# Fitting a minibinder to ATG12

The starting design is a helical minibinder of 93 residues, set against the ubiquitin-like protein ATG12 from Phaeosphaeria nodorum. The structures and binding outcomes here are all predictions from a modeled interface, not measurements.

Target sequence: MSAQEERIPEDDDTTEAPLTMAASVVLTNLPRDASKALETAGSLNVQKITVRLHPIGSAPALTQRVFKLSTNQRFDTIVRFLRKRLGVKEHESVFCYVGSVFAPGLDEGVGGLWSGEELVVGYAMAPAFG

Starting binder sequence: SPEIERQKRILVDLVRYFDKLEKELEEEGVDEFEEMLAKFSKVMKKVFKKNGAKDKAGQIERVIKKVYEEHKNEILSPLEMKLIFLLEYLAQQ

The predicted pose of the binder on its target:
Amino acid sequence: MSAQEERIPEDDDTTEAPLTMAASVVLTNLPRDASKALETAGSLNVQKITVRLHPIGSAPALTQRVFKLSTNQRFDTIVRFLRKRLGVKEHESVFCYVGSVFAPGLDEGVGGLWSGEELVVGYAMAPAFG
Amino acid sequence: SPEIERQKRILVDLVRYFDKLEKELEEEGVDEFEEMLAKFSKVMKKVFKKNGAKDKAGQIERVIKKVYEEHKNEILSPLEMKLIFLLEYLAQQ
Repeated sequence: MSAQEERIPEDDDTTEAPLTMAASVVLTNLPRDASKALETAGSLNVQKITVRLHPIGSAPALTQRVFKLSTNQRFDTIVRFLRKRLGVKEHESVFCYVGSVFAPGLDEGVGGLWSGEELVVGYAMAPAFG
Repeated sequence: SPEIERQKRILVDLVRYFDKLEKELEEEGVDEFEEMLAKFSKVMKKVFKKNGAKDKAGQIERVIKKVYEEHKNEILSPLEMKLIFLLEYLAQQ
């Protein structure tokens, strides 16, 4: 029974735009909730993994090759990010590999690909193994 | 106090405008950290100006700098970027 926020000065801003649950809690508890807001962010903290992007063949190297992302992201997030960093156009192909054999499906969860070490994603501008 | 009430108004506006920006970025497929940083920063400046907080430019710059230094090497969703900005604003109150 710790949450006792029964009647807050409501409505004046909620009637114009919807507010998230977390934002509503923060609005009612400024500024003593700065610590609580950080705790809430920590409890919403999805595990992050390190991804290393490795060029294969003649693919251009990236200036920044190591990134972190949440394990609840899909593999297509990495592919879209990579394509944008490479500056490729919509019709140009980028081939991605995890390990030497496999190109994951775009909807595959990053957490399922992770093996407890950094996730190494190889990329090529032409099919590397066929 | 009047300052606390102004801070509450700023936070309400930040949530509203950031929520709108988040959805726009999701629809456009924006996923570049630097582009999102610039857009959330612009909205924050607009909200501060709207609420008569012209002499708080230093606070905005500290939020932007902290977000950049801590998160520039992450692939973030617009939602994650929104939460990071809100939490950093709150941490500086």

The binder's first and fourth helices meet a hydrophobic stretch of the target, with Leu11 against target Leu30, Leu87 against target Leu38 and Ala41, and Leu90 against target Val26. In the loop after the first helix, binder Asp31 forms a salt bridge with target Arg80, and binder Glu32 leans on target Lys84.

Another binder loop runs along a target strand. Its Asn73 and Ile75 make backbone hydrogen bonds with target Lys68, and Ile75 also rests on target Phe67 and Phe81. Nearby, binder Glu74 and Glu80 pair with target Lys48.

Each trial makes an edit to the current lead, the best binder so far, and is judged against it.

## Along the first helix

The first trial, Val12Tyr, leaves the calculation about where it was. Binder Val12 has no stable contact with the target, and with the much larger tyrosine the complex cannot be placed reliably, so there is no telling what the ring does. The starting design remains the current lead.

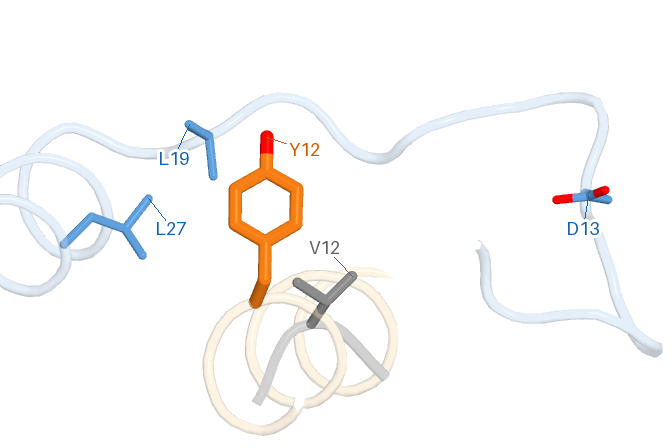
Val12Tyr, with the old side chain in gray, the new one in orange, and target Asp13, Leu19 and Leu27 in blue. Dashes in these pictures mark polar contacts in a single prediction; some don't hold up in repeat predictions, and the text doesn't count them.

Asp19Tyr, farther along the same helix, is disfavored by the calculation. It trades a negative charge for an aromatic ring at a binder position with no lasting hold on the target. The modeled pose is again uncertain, so contacts cannot explain the decline, and the aspartate stays.

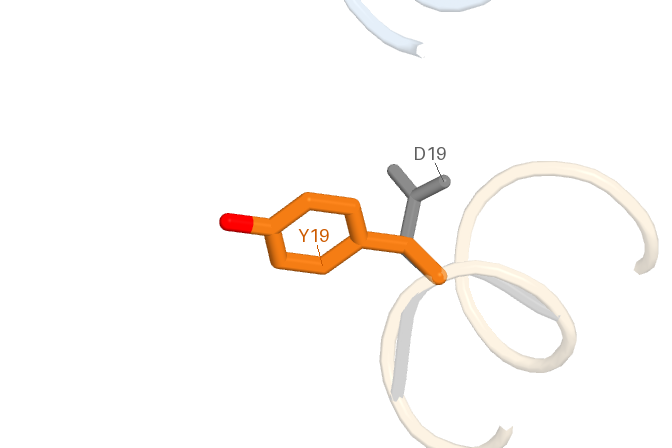
Asp19Tyr, with the old binder overlaid on the new pose and no target residue near enough to draw.

With Arg16Asn, the result is roughly a tie. The binder's arginine has no regular partner in the starting design, and the shorter, neutral asparagine only grazes target Asp33. The binder shifts, bringing its Ser1 and Ile4 onto target Asp11 while its Leu11 and Leu87 lose hydrophobic contacts. These changes may offset each other, and the edit is not kept.

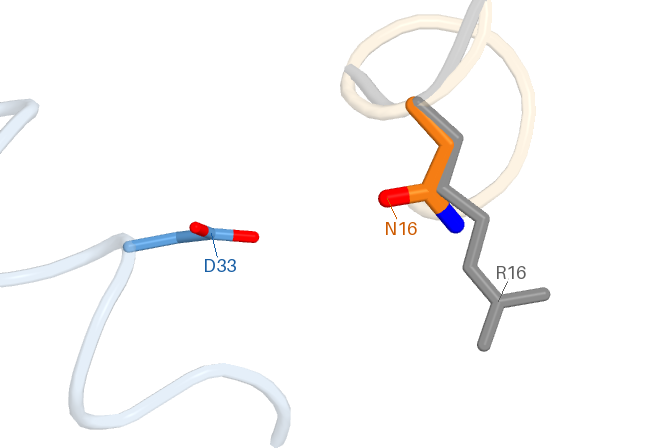
Arg16Asn beside target Asp33, with the old binder overlaid on the new pose.

## The target strand and the hydrophobic stretch

Asn73Met is neither favored nor disfavored. The binder's asparagine hydrogen-bonds to target Gln64, whereas the nonpolar methionine simply lies against it. The backbone bond to target Lys68 survives, as it can when an interaction needs no particular side chain. In a shifted pose, binder Ile4 and Gln7 reach target Ala22, and binder Leu87 leaves target Ala41. The current lead keeps its asparagine.

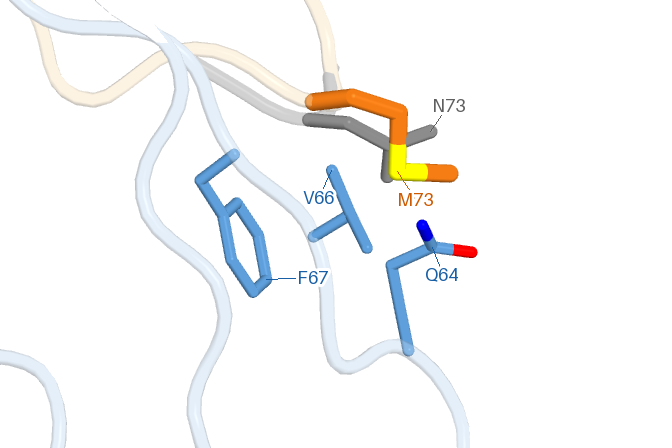
Asn73Met near target Gln64, Val66 and Phe67, with the old binder superimposed on the new pose.

Back on the first helix, Val12Glu comes out level with the current lead. Unlike the valine, the glutamate settles against target Pro31, but it also puts a negative charge near target Asp33. As the pose adjusts, binder Ile4 and Lys8 engage target Asn29, while binder Ile75 and Leu87 give up some packing. Repulsion and lost packing plausibly cancel the gains, and the edit is set aside.

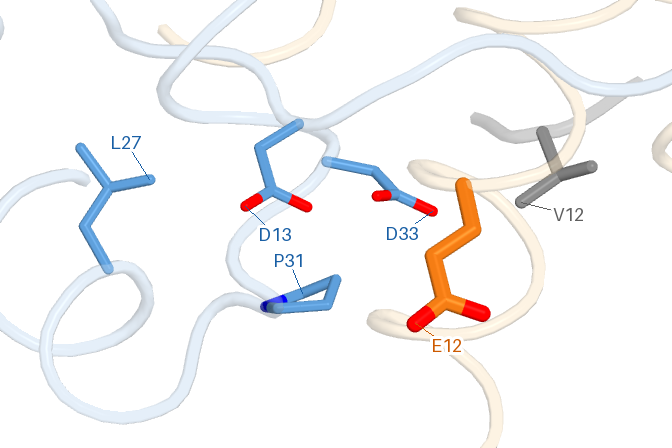
Val12Glu among target Asp13, Leu27, Pro31 and Asp33.

Leu87Val, on the fourth helix, makes little difference to the calculation. The binder's leucine lies against target Leu38 and Ala41, while the shorter valine only brushes target Ala41 and Leu44. Because the binder takes a different pose altogether, this is not a clean test of the leucine's packing. The starting design is still the current lead.

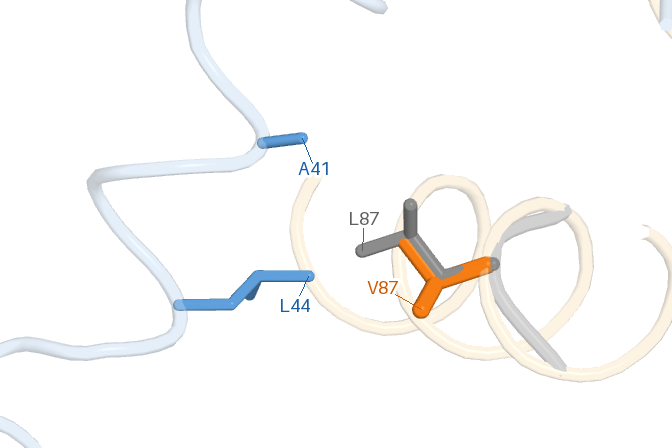
Leu87Val near target Ala41 and Leu44, with the old binder overlaid on the new pose.

## The loops facing target Arg80 and Gln64

Asp31Phe is slightly favored by the calculation. The binder loop gives up its salt bridge to target Arg80, and the new ring lies against target Thr77, Arg80 and Phe81. An aromatic side chain suits this patch, which offers a threonine methyl group, the long flank of an arginine and another ring.

The pose also shifts. Binder Glu26 takes over the pairing with target Arg80, binder Arg16 pairs with target Asp33, and binder Lys8 bonds to the backbone of target Thr28, although binder Leu87 loses target Leu38. The small gain may come from adding nonpolar packing while the target's arginine still has a partner. Asp31Phe joins the current lead.

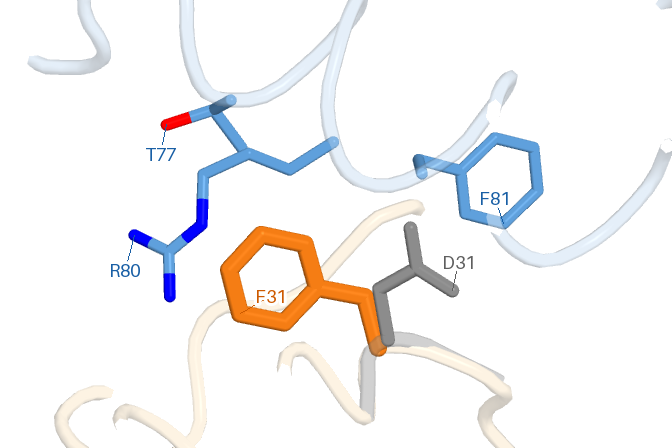
Asp31Phe with target Thr77, Arg80 and Phe81, the old binder superimposed on the new pose.

The calculation is indifferent to Asn73Asp. Aspartate has nearly the shape of asparagine, and it preserves both the hydrogen bond to target Gln64 and the backbone pairing with target Lys68. Elsewhere, the start of the binder meets target Glu10, and the bond to target Thr28 goes. The edit is not carried forward.

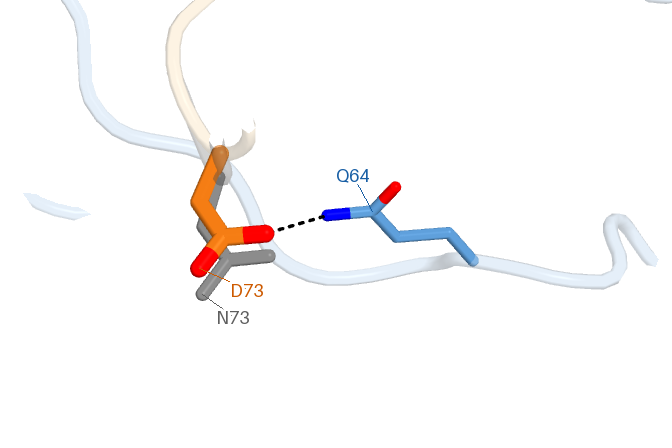
Asn73Asp next to target Gln64.

## The first and fourth helices

Leu11Trp brings no appreciable change. In the current lead, binder Leu11 touches target Val26 and Leu30, but the bulkier tryptophan lies on target Ala34 and Ala37. The binder moves, and its Val12 and Val15 lose packing as its Glu34 gains a salt bridge to target Arg85. The ring seems to relocate contacts without improving the fit, and leucine is retained.

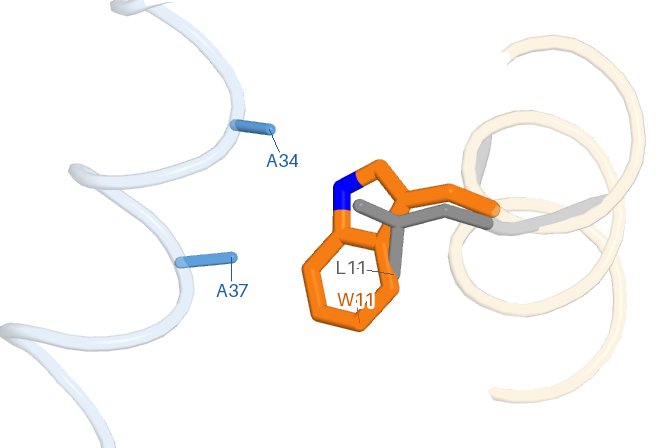
Leu11Trp beside target Ala34 and Ala37, with the old binder overlaid on the new pose.

Gln92Asp, at the end of the fourth helix, also draws even. Neither side chain makes a persistent contact with the target. Binder Ile4 and Lys8 pick up target Glu5, while the salt bridges to target Asp33 and Arg80 disappear, but nothing ties these changes directly to the edit. The current lead is unchanged.

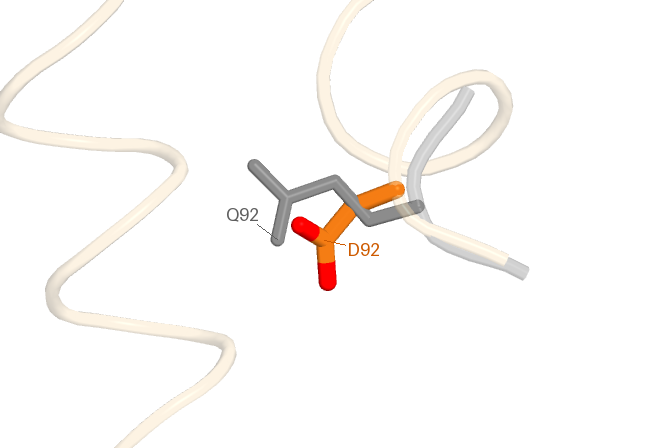
Gln92Asp, with the old binder superimposed on the new pose and no target residue within drawing range.

Leu83Ser is strongly favored by the calculation. On the fourth helix, binder Leu83 presses against target Thr40, Ala41 and Leu44, whereas the small, polar serine touches only Ala41. Binder Glu80 gains a hydrogen bond to target Ser70, and binder Glu26 loses its salt bridge to target Arg80.

Removing a leucine from a largely nonpolar contact would usually be expected to weaken binding. One reading is that this leucine crowds the target helix, and that a smaller residue lets the surfaces sit together more comfortably. The current lead now carries Asp31Phe/Leu83Ser.

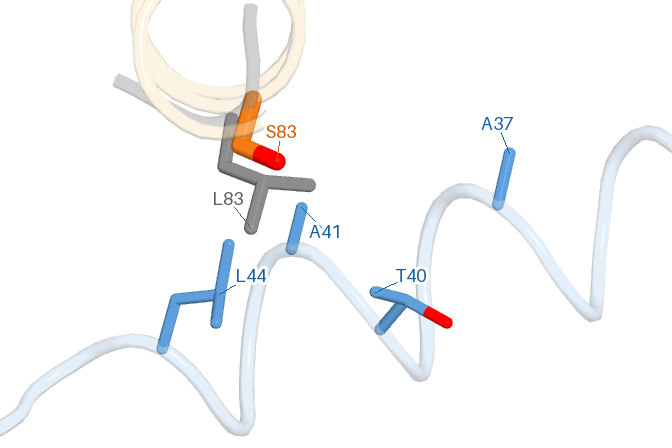
Leu83Ser facing target Ala37, Thr40, Ala41 and Leu44.

## The loop beside target Lys84 and Arg85

For Glu32Asp, the calculation shows no real preference. Binder Glu32 lies along target Lys84 and Arg85 and forms a salt bridge with the latter. Aspartate keeps the charge but is a carbon shorter, and it hardly reaches that arginine. Next door, binder Phe31 trades target Thr77 for Phe81 and Lys84, and binder Glu26 regains target Arg80. The edit is not kept, though it suggests that the bridge to target Arg85 is dispensable.

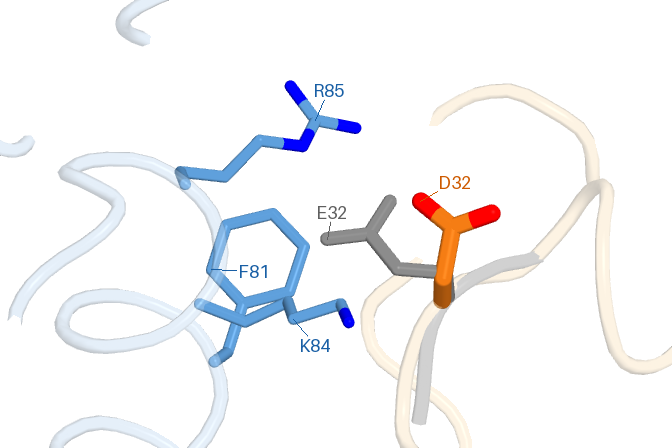
Glu32Asp near target Phe81, Lys84 and Arg85.

At the same position, Glu32Gly is favored. With no side chain, glycine loses the bridge to target Arg85 and only skims target Lys84. The gains lie elsewhere: binder Glu26 holds target Arg80 through both a salt bridge and a backbone hydrogen bond, and binder Ile75 reaches target Thr77, though the bond to target Ser70 is lost.

Glycine allows backbone angles that glutamate and aspartate resist, so it may help the loop present its neighbors to the target. That would explain why merely shortening the acid does not help. The current lead becomes Asp31Phe/Glu32Gly/Leu83Ser.

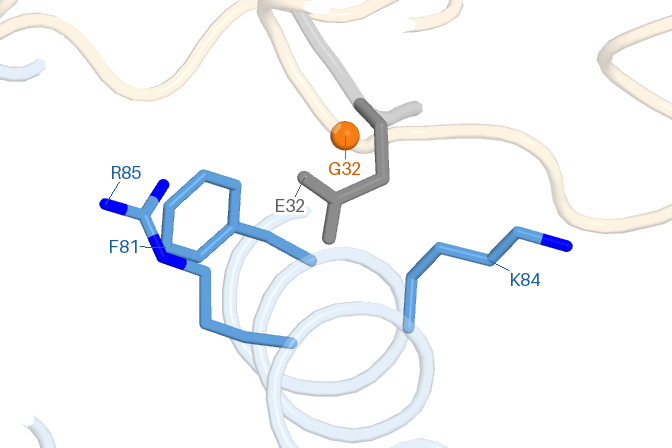
Glu32Gly near target Phe81, Lys84 and Arg85.

## A polar contact and the second helix

The calculation disfavors Glu80Ser. In the current lead, this fourth-helix glutamate both hydrogen-bonds to target Gln73 and rests against it. Serine keeps the bond but not the packing, which suggests that the length of the side chain matters. Binder Lys8 also comes off target Val26, and binder Leu86 off target Leu38. A new contact between binder Leu79 and target Thr40 apparently does not compensate, and glutamate stays.

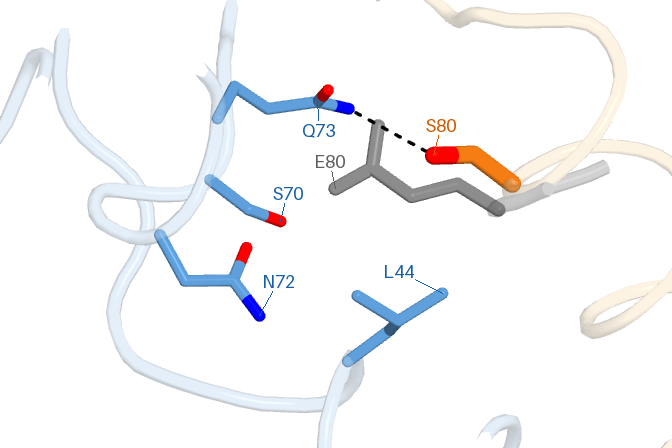
Glu80Ser among target Leu44, Ser70, Asn72 and Gln73.

Phe48Tyr, on the binder's second helix, is disfavored as well. Neither ring has a sustained contact with the target, so the effect is presumably indirect, perhaps because the added hydroxyl disturbs the binder's own packing. Binder Phe31 and Ile75 both lose target Thr77, while contacts appear at target Ser70 and Ala23. These changes do not settle the cause, and the edit is dropped.

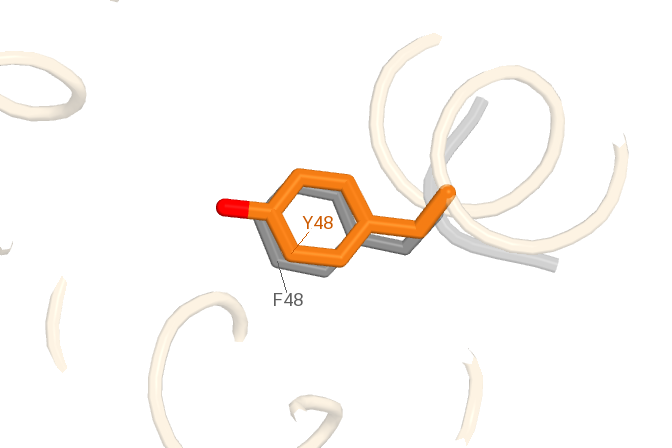
Phe48Tyr, with no target residue close enough to be shown.

## Opposite the target's helices

Phe31Asp is heavily disfavored by the calculation. Restoring the binder's original aspartate takes the ring off target Thr77, Arg80 and Phe81. The aspartate pairs with target Lys84, but binder Glu35 loses its own bridge to that lysine, and binder Glu26 lets go of target Arg80.

The penalty is much larger than the slight gain from introducing the ring. This suggests that the interface depends more on binder Phe31 once Gly32 and Ser83 are present, and the phenylalanine is kept.

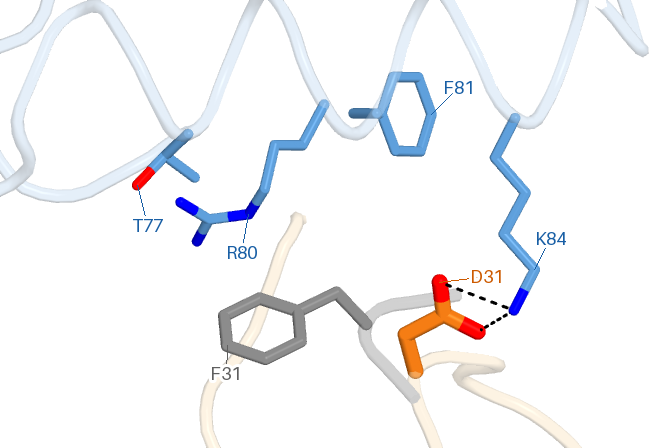
Phe31Asp with target Thr77, Arg80, Phe81 and Lys84.

Ser83Tyr is disfavored by a wide margin. Where the binder's serine meets only target Ala41, tyrosine spreads across target Thr40, Ala41 and Leu44, just as leucine did. Binder Ile75 gains a backbone bond to target Gln73, but packing is lost at target Ala37, Leu38 and Leu69. Both large residues fare far worse than serine, even though tyrosine also has a hydroxyl, which points to bulk as the likely problem. Serine stays.

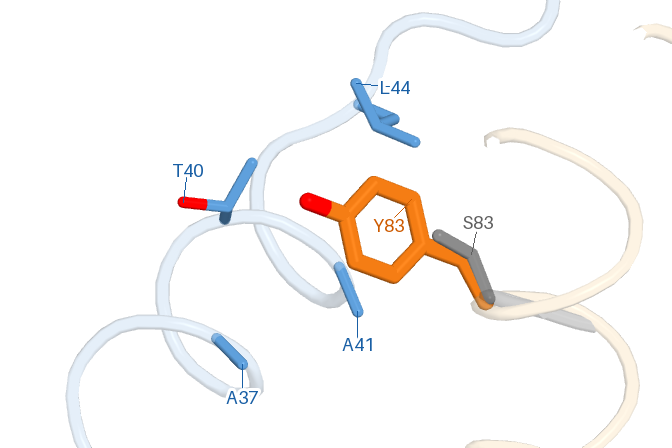
Ser83Tyr facing target Ala37, Thr40, Ala41 and Leu44.

## The whole interface

The best design overall is Asp31Phe/Glu32Gly/Leu83Ser. The calculation strongly favors it over the start, and its interface is predicted with confidence.

Final binder sequence: SPEIERQKRILVDLVRYFDKLEKELEEEGVFGFEEMLAKFSKVMKKVFKKNGAKDKAGQIERVIKKVYEEHKNEILSPLEMKSIFLLEYLAQQ

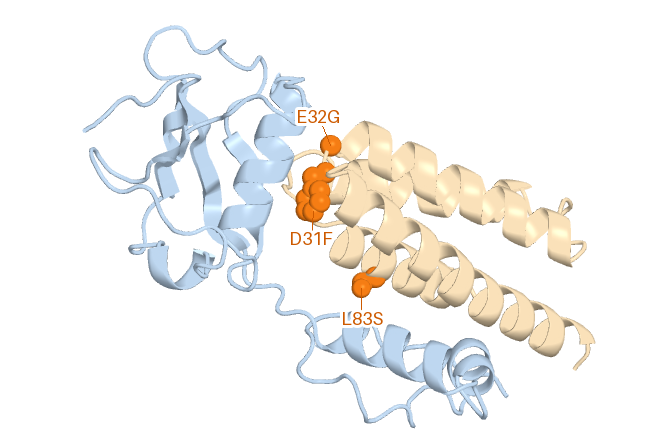
The final complex, with the target in pale blue, the binder in pale orange, and the Asp31Phe/Glu32Gly/Leu83Ser changes as orange spheres.

The predictions favor a binder that covers the target's hydrophobic stretch, from Val25 to Ala41, with aliphatic side chains: Ile4, Leu11, Val12 and Val15 on its first helix, and Leu86, Leu87 and Leu90 on its fourth. Binder Asn73 and Ile75 pair with the backbone of target Lys68, with isoleucine supplying hydrophobic packing and position 73 tolerating methionine or aspartate. Binder Arg16, Glu26, Glu35 and Glu74 complement the charges of target Asp33, Arg80, Lys84 and Lys48 respectively, though no trial isolates the worth of these bridges.

The clearest predicted preferences are for an aromatic ring at binder position 31, against target Thr77, Arg80 and Phe81, and a small residue at binder position 83, opposite target Ala41. The calculation also favors glycine over an acid at binder position 32, and the long glutamate over serine at 80. It argues most strongly against aspartate at 31 and bulk at 83, and also against tyrosine at binder positions 19 and 48. Against this target, the predictions reward a ring on the patch around target Phe81 and room to spare beside target Ala41.